Fitting a nanobody to a predicted transcriptional regulator

How can a binder cover greasy side chains when charged ones lie right beside them? Burying hydrocarbon is rewarding, but stripping water from a charge is costly unless a partner is supplied. That is the problem posed by a site of helices and loops on our target, a predicted transcriptional regulator from Eubacteriales.

Target sequence: MAISYKKLWKMLIDKDLSKTELTRIAGLSTNAMAKLGRNEDVRVTTLEKLCTTLDCKLDDIVEFIPDQQQSERGD

Starting nanobody: EVQLVESGGGLVQPGGSLRLSCAASGRTSSLVRVGWFRQAPGQEREFVALISSFGDRTDYSDSAKGRFTISRDNAKNTVYLQMNSLKPEDTGVYFCAAAPIGSREYSYWGQGTQVTVSS

Co-folded model of the target and the binder:
């Protein structure tokens, strides 16, 4: 089971919002944003910050891809 | 900045229908939520419906459920409130409101459109 944040990046493109702006507004660390970009595990609190900032639910930004193992530990 | 302009209000008989429009202009890409609120004379402004700008999430007040539908047309930067089975209790000024990214509060408000449901 692998994790994908593809939905998140599509939302940013649709709203003309950069990763840098999202990082600032959501209060994310640069390390957390880098992990998101690499489709790696992040802390649940990182996901909470994203959903609150974007006024969305977790399944709007995270997707699980079958037959893949978790590849990296969180922050 | 964002400007919101409501339209579509009017006088309608009980049981009738109206469709309200909320046209947004300016930096509309910064918005995460659009909602409708209403206020009767001498009453507090109350929530009616909302739609999330990033998803298909909608929510309604108990009085609106089953009768009202919120929707949006992204090409026109417009949010609609379809109001069916209108009752005299629905009478009031209807306001469109929008929340920017990162805010839990509605920061932009329109001037309102009057809806009157009367025989």
């Amino acid at each position: 089971m692998a994790i994908s944040y593809k939905k998140l990046w599509k939302m940013l493109i649709d709203k003309d919002l950069s990763k840098t702006e999202l990082t600032r507004i959501a209060g994310l660390s640069t390390n957390a944003m880098a992990k998101l970009g690499r489709n790696e595990d992040v802390r649940v609190t990182t996901l909470e910050k994203l959903c609150t900032t974007l006024d969305c639910k977790l399944d709007d930004i995270v997707e699980f891809i079958p037959d893949q193992q978790q590849s990296e530990r969180g922050d | 900045e964002v400007q919101l302009v409501e339209s579509g209000g009017g006088l309608v008989q009980p049981g009738g229908s109206l469709r309200l429009s909320c046209a947004a202009s300016g930096r509309t890409s910064s918005l995460v939520r659009v909602g409708w609120f209403r206020q009767a004379p001498g009453q507090e402004r109350e929530f009616v419906a909302l739609i999330s700008s990033f998803g298909d999430r909608t929510d309604y007040s108990d009085s609106a459920k089953g009768r009202f539908t919120i929707s949006r047309d992204n090409a026109k930067n417009t949010v609609y409130l379809q109001m069916n089975s209108l009752k005299p209790e629905d009478t009031g000024v209807y306001f469109c409101a929008a929340a920017p990214i990162g805010s839990r509060e509605y920061s932009y408000w329109g001037q309102g459109t009057q809806v009157t449901v009367s025989s």

All structures and binding outcomes here are computer predictions, with nothing measured. Numbering runs sequentially along each chain rather than by an antibody scheme. Replacements are always in the binder, and each trial is compared with the current lead. At first that is the starting nanobody, whose position on the target is uncertain.

1. Is the variant with Arg33 to Phe, in CDR1, a stronger binder than the current lead? The arginine has no reliably known contacts. No, it is predicted to be weaker. The aromatic variant has no dependable placement either, so contacts cannot explain the decline.

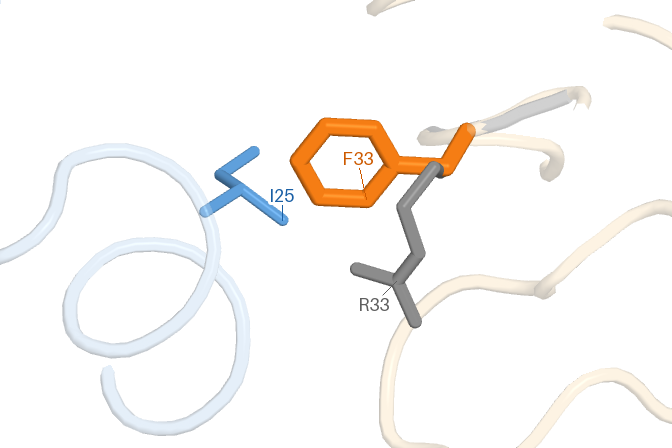
Arg33 to Phe near target Ile25, with the old binder superposed on the new pose; in close-ups the old side chain is gray, the new one orange and target residues blue. Only one of the repeated predictions is pictured each time, with dashes for its possible hydrogen bonds; only those that persist from model to model count as bonds in the text.

2. How does Arg33 to Phe fare together with Arg57 to Lys in CDR2, where contacts are equally uncertain? The pair is predicted to fare worse. Lysine preserves the positive charge, but the complex remains ill defined and we cannot apportion the loss.

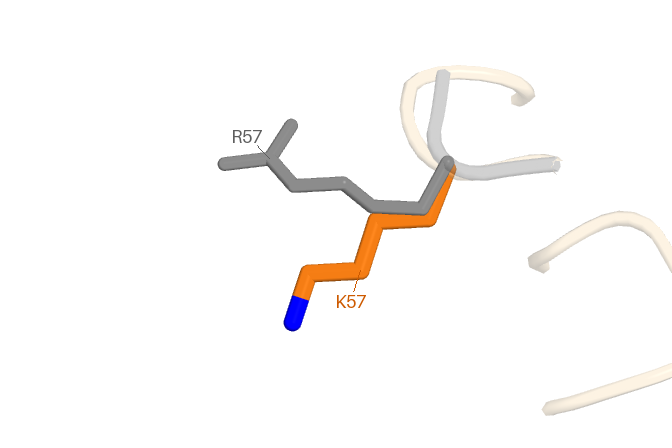
Arg57 to Lys, with the old binder superposed on the new pose and no target residue near enough to draw.

3. Should Gly55 to Ser, at a CDR2 position with no established partner, make binding worse? No, it should bind better, and this becomes the current lead. A definite pose emerges, with the serine grazing target Asp55, Cys56 and Asp60. Serine is less flexible than glycine and may steady the loop.

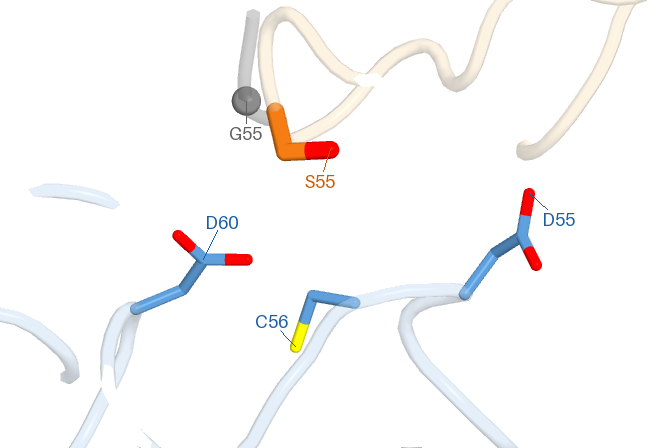
Gly55 to Ser with target Asp55, Cys56 and Asp60.

4. Does Ser52 to Arg damage binding? This CDR2 serine rests against target Asp55 and hydrogen-bonds to it, backbone included. It doesn't; predicted binding improves, and we keep the replacement. Arginine still lies against Asp55 but trades the hydrogen bonds for a salt bridge, probably a better match for an acidic partner.

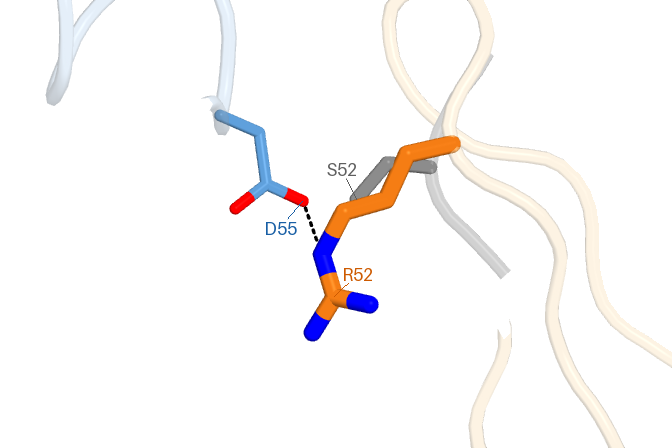
Ser52 to Arg with target Asp55.

5. What happens to binding with Ser103 to Pro, at a CDR3 position that makes no lasting target contact? It is expected to go down. Proline finds no partner either, so contacts offer no explanation, though its ring might constrain the loop awkwardly.

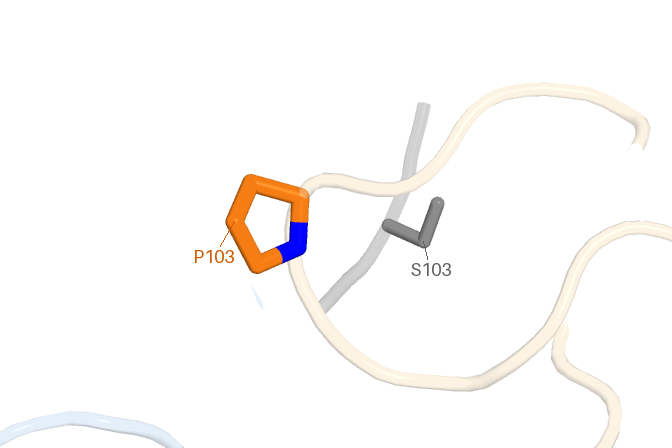
Ser103 to Pro, with no target residue near enough to draw.

6. What is the effect of Ser53 to Trp with Phe54 to Tyr, both in CDR2? The serine only brushes target Lys15, while the phenylalanine lies against Met11, Lys15, Leu17 and Leu54. The predicted effect is favourable, and both carry forward. Tyrosine retains that packing, and both new residues make backbone hydrogen bonds to Lys15. Binder Asp56 forms a salt bridge to that lysine and framework Arg72 settles against it, while binder Gly102 loses a backbone hydrogen bond with target Thr53. Fuller engagement of Lys15 may explain the gain, but neither replacement can claim it alone.

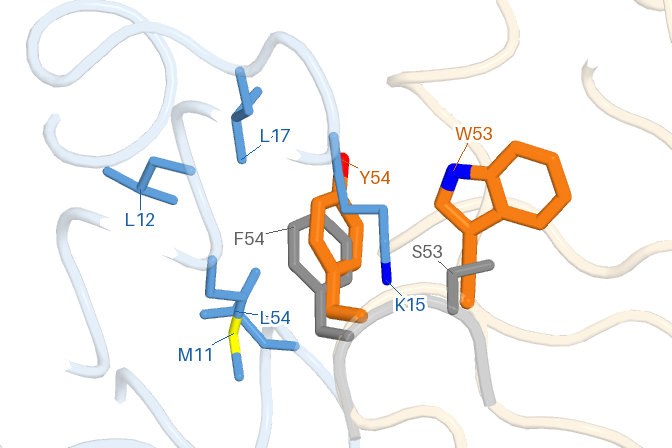
Ser53 to Trp and Phe54 to Tyr with target Met11, Leu12, Lys15, Leu17 and Leu54.

7. Do Ser30 to Leu in CDR1, plus Ala99 to Thr and Ile101 to Leu in CDR3, give a stronger binder? Of the old residues, only Ile101 holds steady contact, with target Ile25 and Thr53. Yes, the prediction is stronger, and all three stay. Leu101 additionally reaches target Leu17 and Leu54, Leu30 skims Glu21, and Thr99 remains unengaged. Binder Tyr54 and Asp56 lose their polar links to Lys15. Wider hydrophobic coverage plausibly compensates, although the replacements are not tested separately.

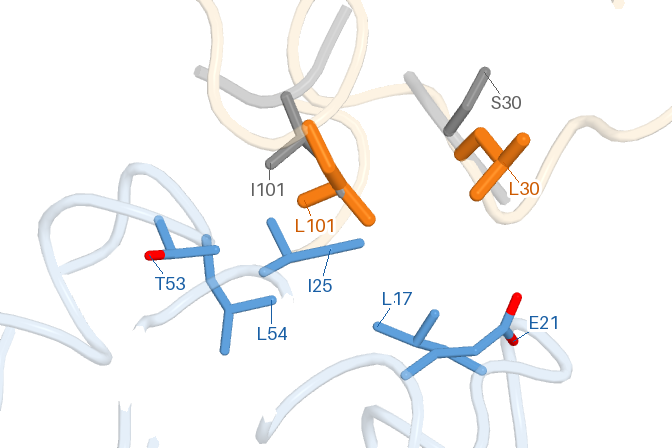
Ile101 to Leu and Ser30 to Leu with target Leu17, Glu21, Ile25, Thr53 and Leu54.

8. How does the binder fare with Ser55 to Glu and Arg57 to Ser? Ser55 sits against target Cys56, while Arg57 lies along target Lys57 and forms salt bridges with Asp59 and Asp60. It is predicted to fare far worse, and its placement becomes unreliable. Removing a positive charge and adding a negative one probably suits this acidic stretch poorly.

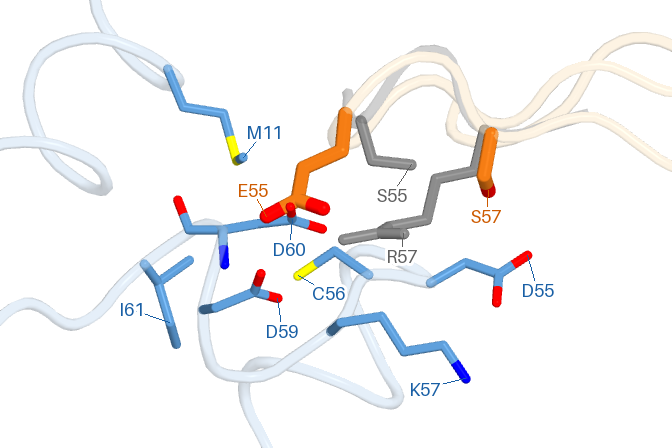
Ser55 to Glu and Arg57 to Ser, superposed on the earlier pose, with target Met11, Asp55, Cys56, Lys57, Asp59, Asp60 and Ile61.

9. Should Arg33 to Met, Tyr54 to Leu and Arg57 to Tyr together bind worse? Arg33 now leans on target Asp55 in a salt bridge, Tyr54 covers the patch around Met11 and Leu17, and Arg57 pairs with Asp59 and Asp60. Yes, they should bind far worse. No trustworthy pose remains. Two charges and the ring at position 54 vanish at once, and any of them could matter.

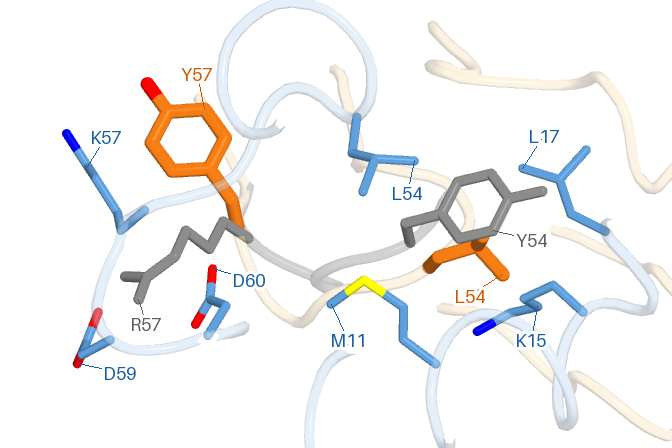
Tyr54 to Leu and Arg57 to Tyr, superposed on the earlier pose, with target Met11, Lys15, Leu17, Leu54, Lys57, Asp59 and Asp60.

10. Does Leu101 to Arg damage binding, given that the leucine nestles among target Leu17, Ile25, Thr53 and Leu54? It does; predicted binding suffers badly, and the binder can no longer be placed with confidence. This largely nonpolar patch probably cannot compensate a buried charge.

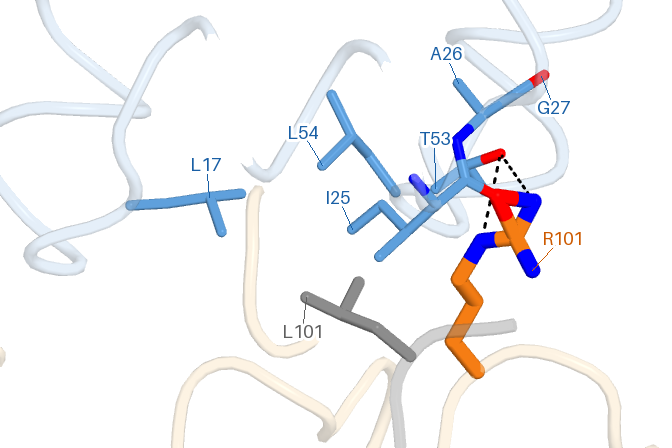
Leu101 to Arg with target Leu17, Ile25, Ala26, Gly27, Thr53 and Leu54.

11. What happens with Ser55 to Gly, which removes the side chain resting on target Cys56? Binding is expected to fall sharply. Glycine holds no steady contact, and the interface rearranges. Binder Ser29 and Leu31 gain backbone hydrogen bonds to target Lys15, and Tyr54 meets Cys56, but Arg27 loses its salt bridge to Glu21, and Arg33 and Arg52 stop packing against Asp55. The small serine seems to help keep the binder in register.

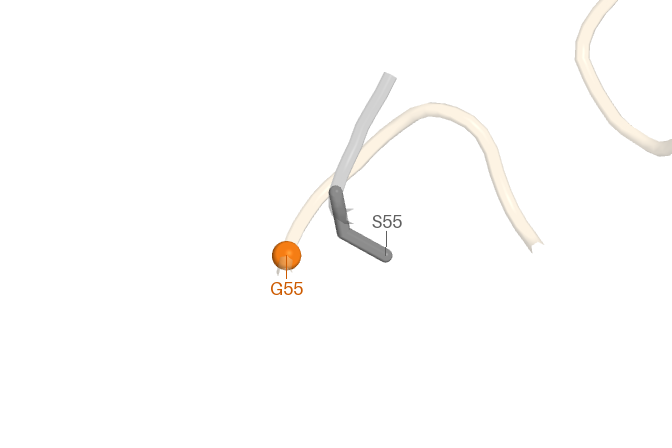
Ser55 to Gly, with the old binder superposed on the new pose and no target residue near enough to draw.

12. What is the effect of Arg33 to Ser with Arg52 to Asn, when both arginines press on target Asp55 and form salt bridges with it? It is predicted to be strongly unfavourable, leaving the pose in doubt. Shorter, neutral side chains presumably cannot stand in for both charged partners.

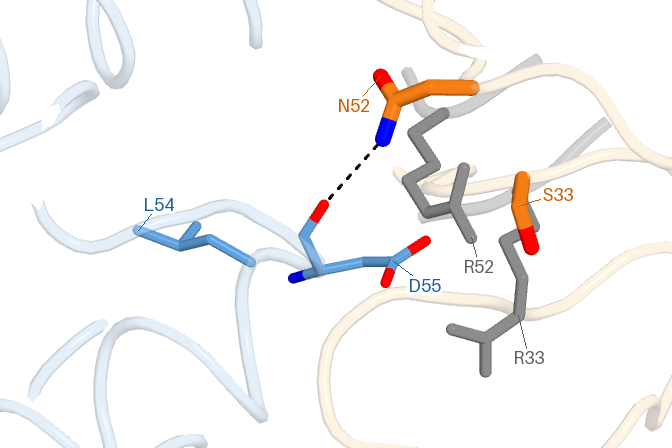
Arg33 to Ser and Arg52 to Asn with target Leu54 and Asp55.

13. Does Ser29 to Thr, where CDR1 touches target Leu17, make a stronger binder? No, the model makes it weaker. Threonine contacts target Asp16 instead, and although binder Asp56 regains its salt bridge to Lys15, Leu101 loses touch with target Leu54. The extra methyl group may nudge the loops off their hydrophobic footing.

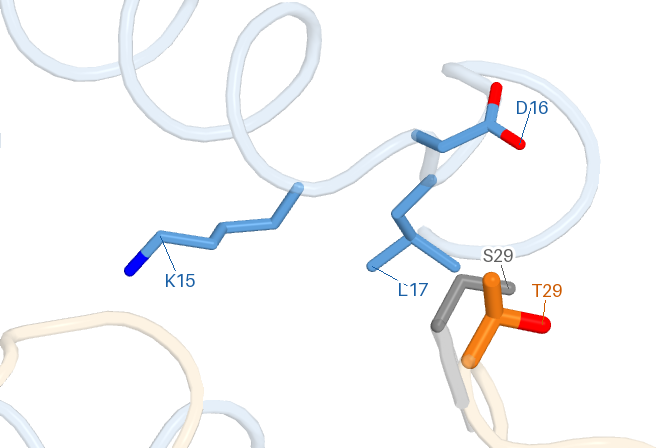
Ser29 to Thr with target Lys15, Asp16 and Leu17.

14. How does Val32 to Gly fare, given that this CDR1 valine lies against target Leu54 and Asp55? It is predicted to fare better and becomes the current lead. Glycine makes no lasting contact, and Arg33 stops packing on Asp55 while keeping its salt bridge. However, binder Ser55 now hydrogen-bonds to the backbone of Asp55, and Arg104 in CDR3 lies against Asp55 and hydrogen-bonds to the backbone of target Thr52. Removing bulk apparently lets the neighbouring loops settle in.

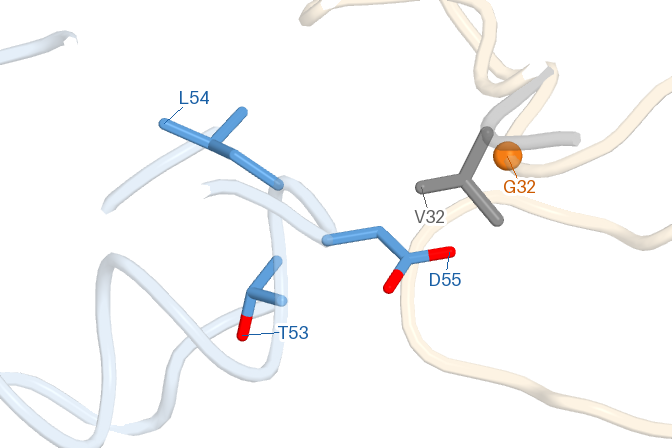
Val32 to Gly with target Thr53, Leu54 and Asp55.

15. Should Tyr54 to Phe, Arg57 to Trp and Gly102 to Ser together bind worse? Tyr54 covers target Met11, Lys15, Leu17 and Leu54, Arg57 lies along Lys57 and pairs with Asp60, and Gly102 grazes Ile25 and Thr53. Yes, they should bind far worse, with no dependable pose. Phenylalanine made the same packing contacts earlier, so the lost arginine is a reasonable suspect, though this trial cannot single it out.

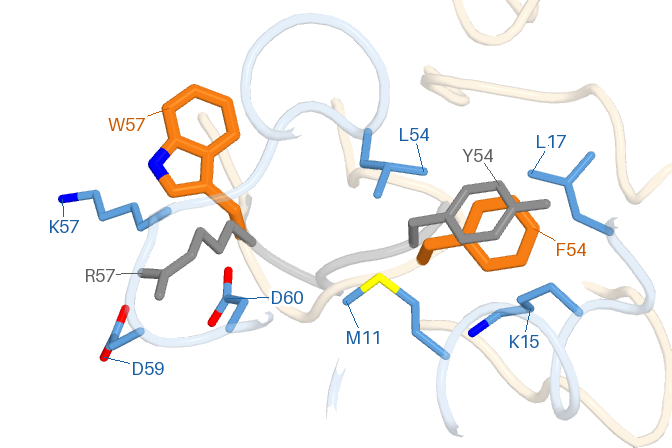
Tyr54 to Phe and Arg57 to Trp, superposed on the earlier pose, with target Met11, Lys15, Leu17, Leu54, Lys57, Asp59 and Asp60.

16. Does Arg57 to Tyr alone, at the position contacting target Lys57 and Asp60, damage binding? It does; predicted binding suffers greatly, and the pose becomes uncertain. Here the position is isolated, and the likely lesson is that an aromatic ring cannot replace arginine's salt bridge.

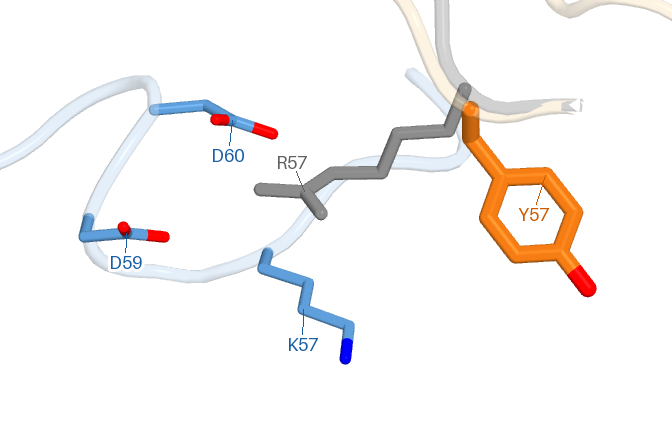
Arg57 to Tyr, superposed on the earlier pose, with target Lys57, Asp59 and Asp60.

17. What happens with Ser55 to Gly now that the serine both touches target Cys56 and hydrogen-bonds to the backbone of Asp55? Binding is expected to go down, though less steeply than before. Glycine keeps neither contact, and a restored backbone hydrogen bond between binder Gly102 and target Thr53 apparently cannot make up the difference.

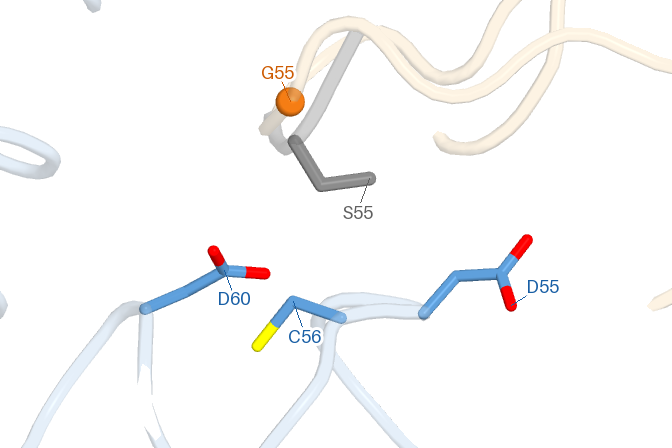
Ser55 to Gly with target Asp55, Cys56 and Asp60.

18. What is the effect of Arg33 to His, Arg52 to Lys and Arg57 to Gln? The first two arginines form salt bridges with target Asp55, and the third pairs with Asp60 while lying along Lys57. The predicted effect is strongly unfavourable. Lys52 preserves its salt bridge, but His33 offers Asp55 only a hydrogen bond and packing, and Gln57 scarcely reaches its partners. Binder Ser29 gains a hydrogen bond to the backbone of target Asp16, while Trp53 stops packing on Lys15. The lost charge pairs are the likeliest cause.

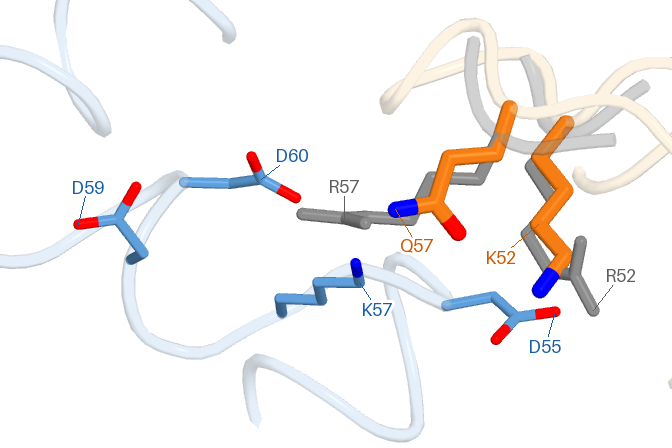
Arg52 to Lys and Arg57 to Gln with target Asp55, Lys57, Asp59 and Asp60.

The best design overall comes from trial 14. It carries Ser30 to Leu, Val32 to Gly, Ser52 to Arg, Ser53 to Trp, Phe54 to Tyr, Gly55 to Ser, Ala99 to Thr and Ile101 to Leu. Its modelled interface is confident, and it is predicted to bind far better than the start.

Final nanobody: EVQLVESGGGLVQPGGSLRLSCAASGRTSLLGRVGWFRQAPGQEREFVALIRWYSDRTDYSDSAKGRFTISRDNAKNTVYLQMNSLKPEDTGVYFCAATPLGSREYSYWGQGTQVTVSS

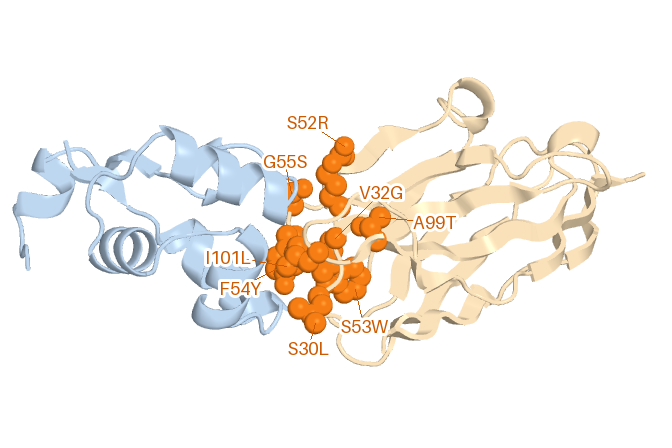
The whole final complex, with the target pale blue, the binder pale orange and side chains that differ from the start as orange spheres.

So what does this target want? The predictions favour positive partners for its acids: binder Arg33, Arg52 and Arg104 around target Asp55, Arg57 at Asp60, and Arg27 at Glu21. They favour nonpolar cover beside those charges, with an aromatic ring at binder position 54 over target Met11, Lys15, Leu17 and Leu54, and leucine at 101 against Leu17, Ile25, Thr53 and Leu54. Binder Trp53 adds contact with Lys15, although Arg72 leaves a like charge near that lysine.

Small residues also count, with serine preferred at binder positions 29 and 55 and glycine at 32. The predictions argue against neutralising the arginines that face the aspartates, putting a charge at 101, stripping position 55 back to glycine, or placing proline at 103.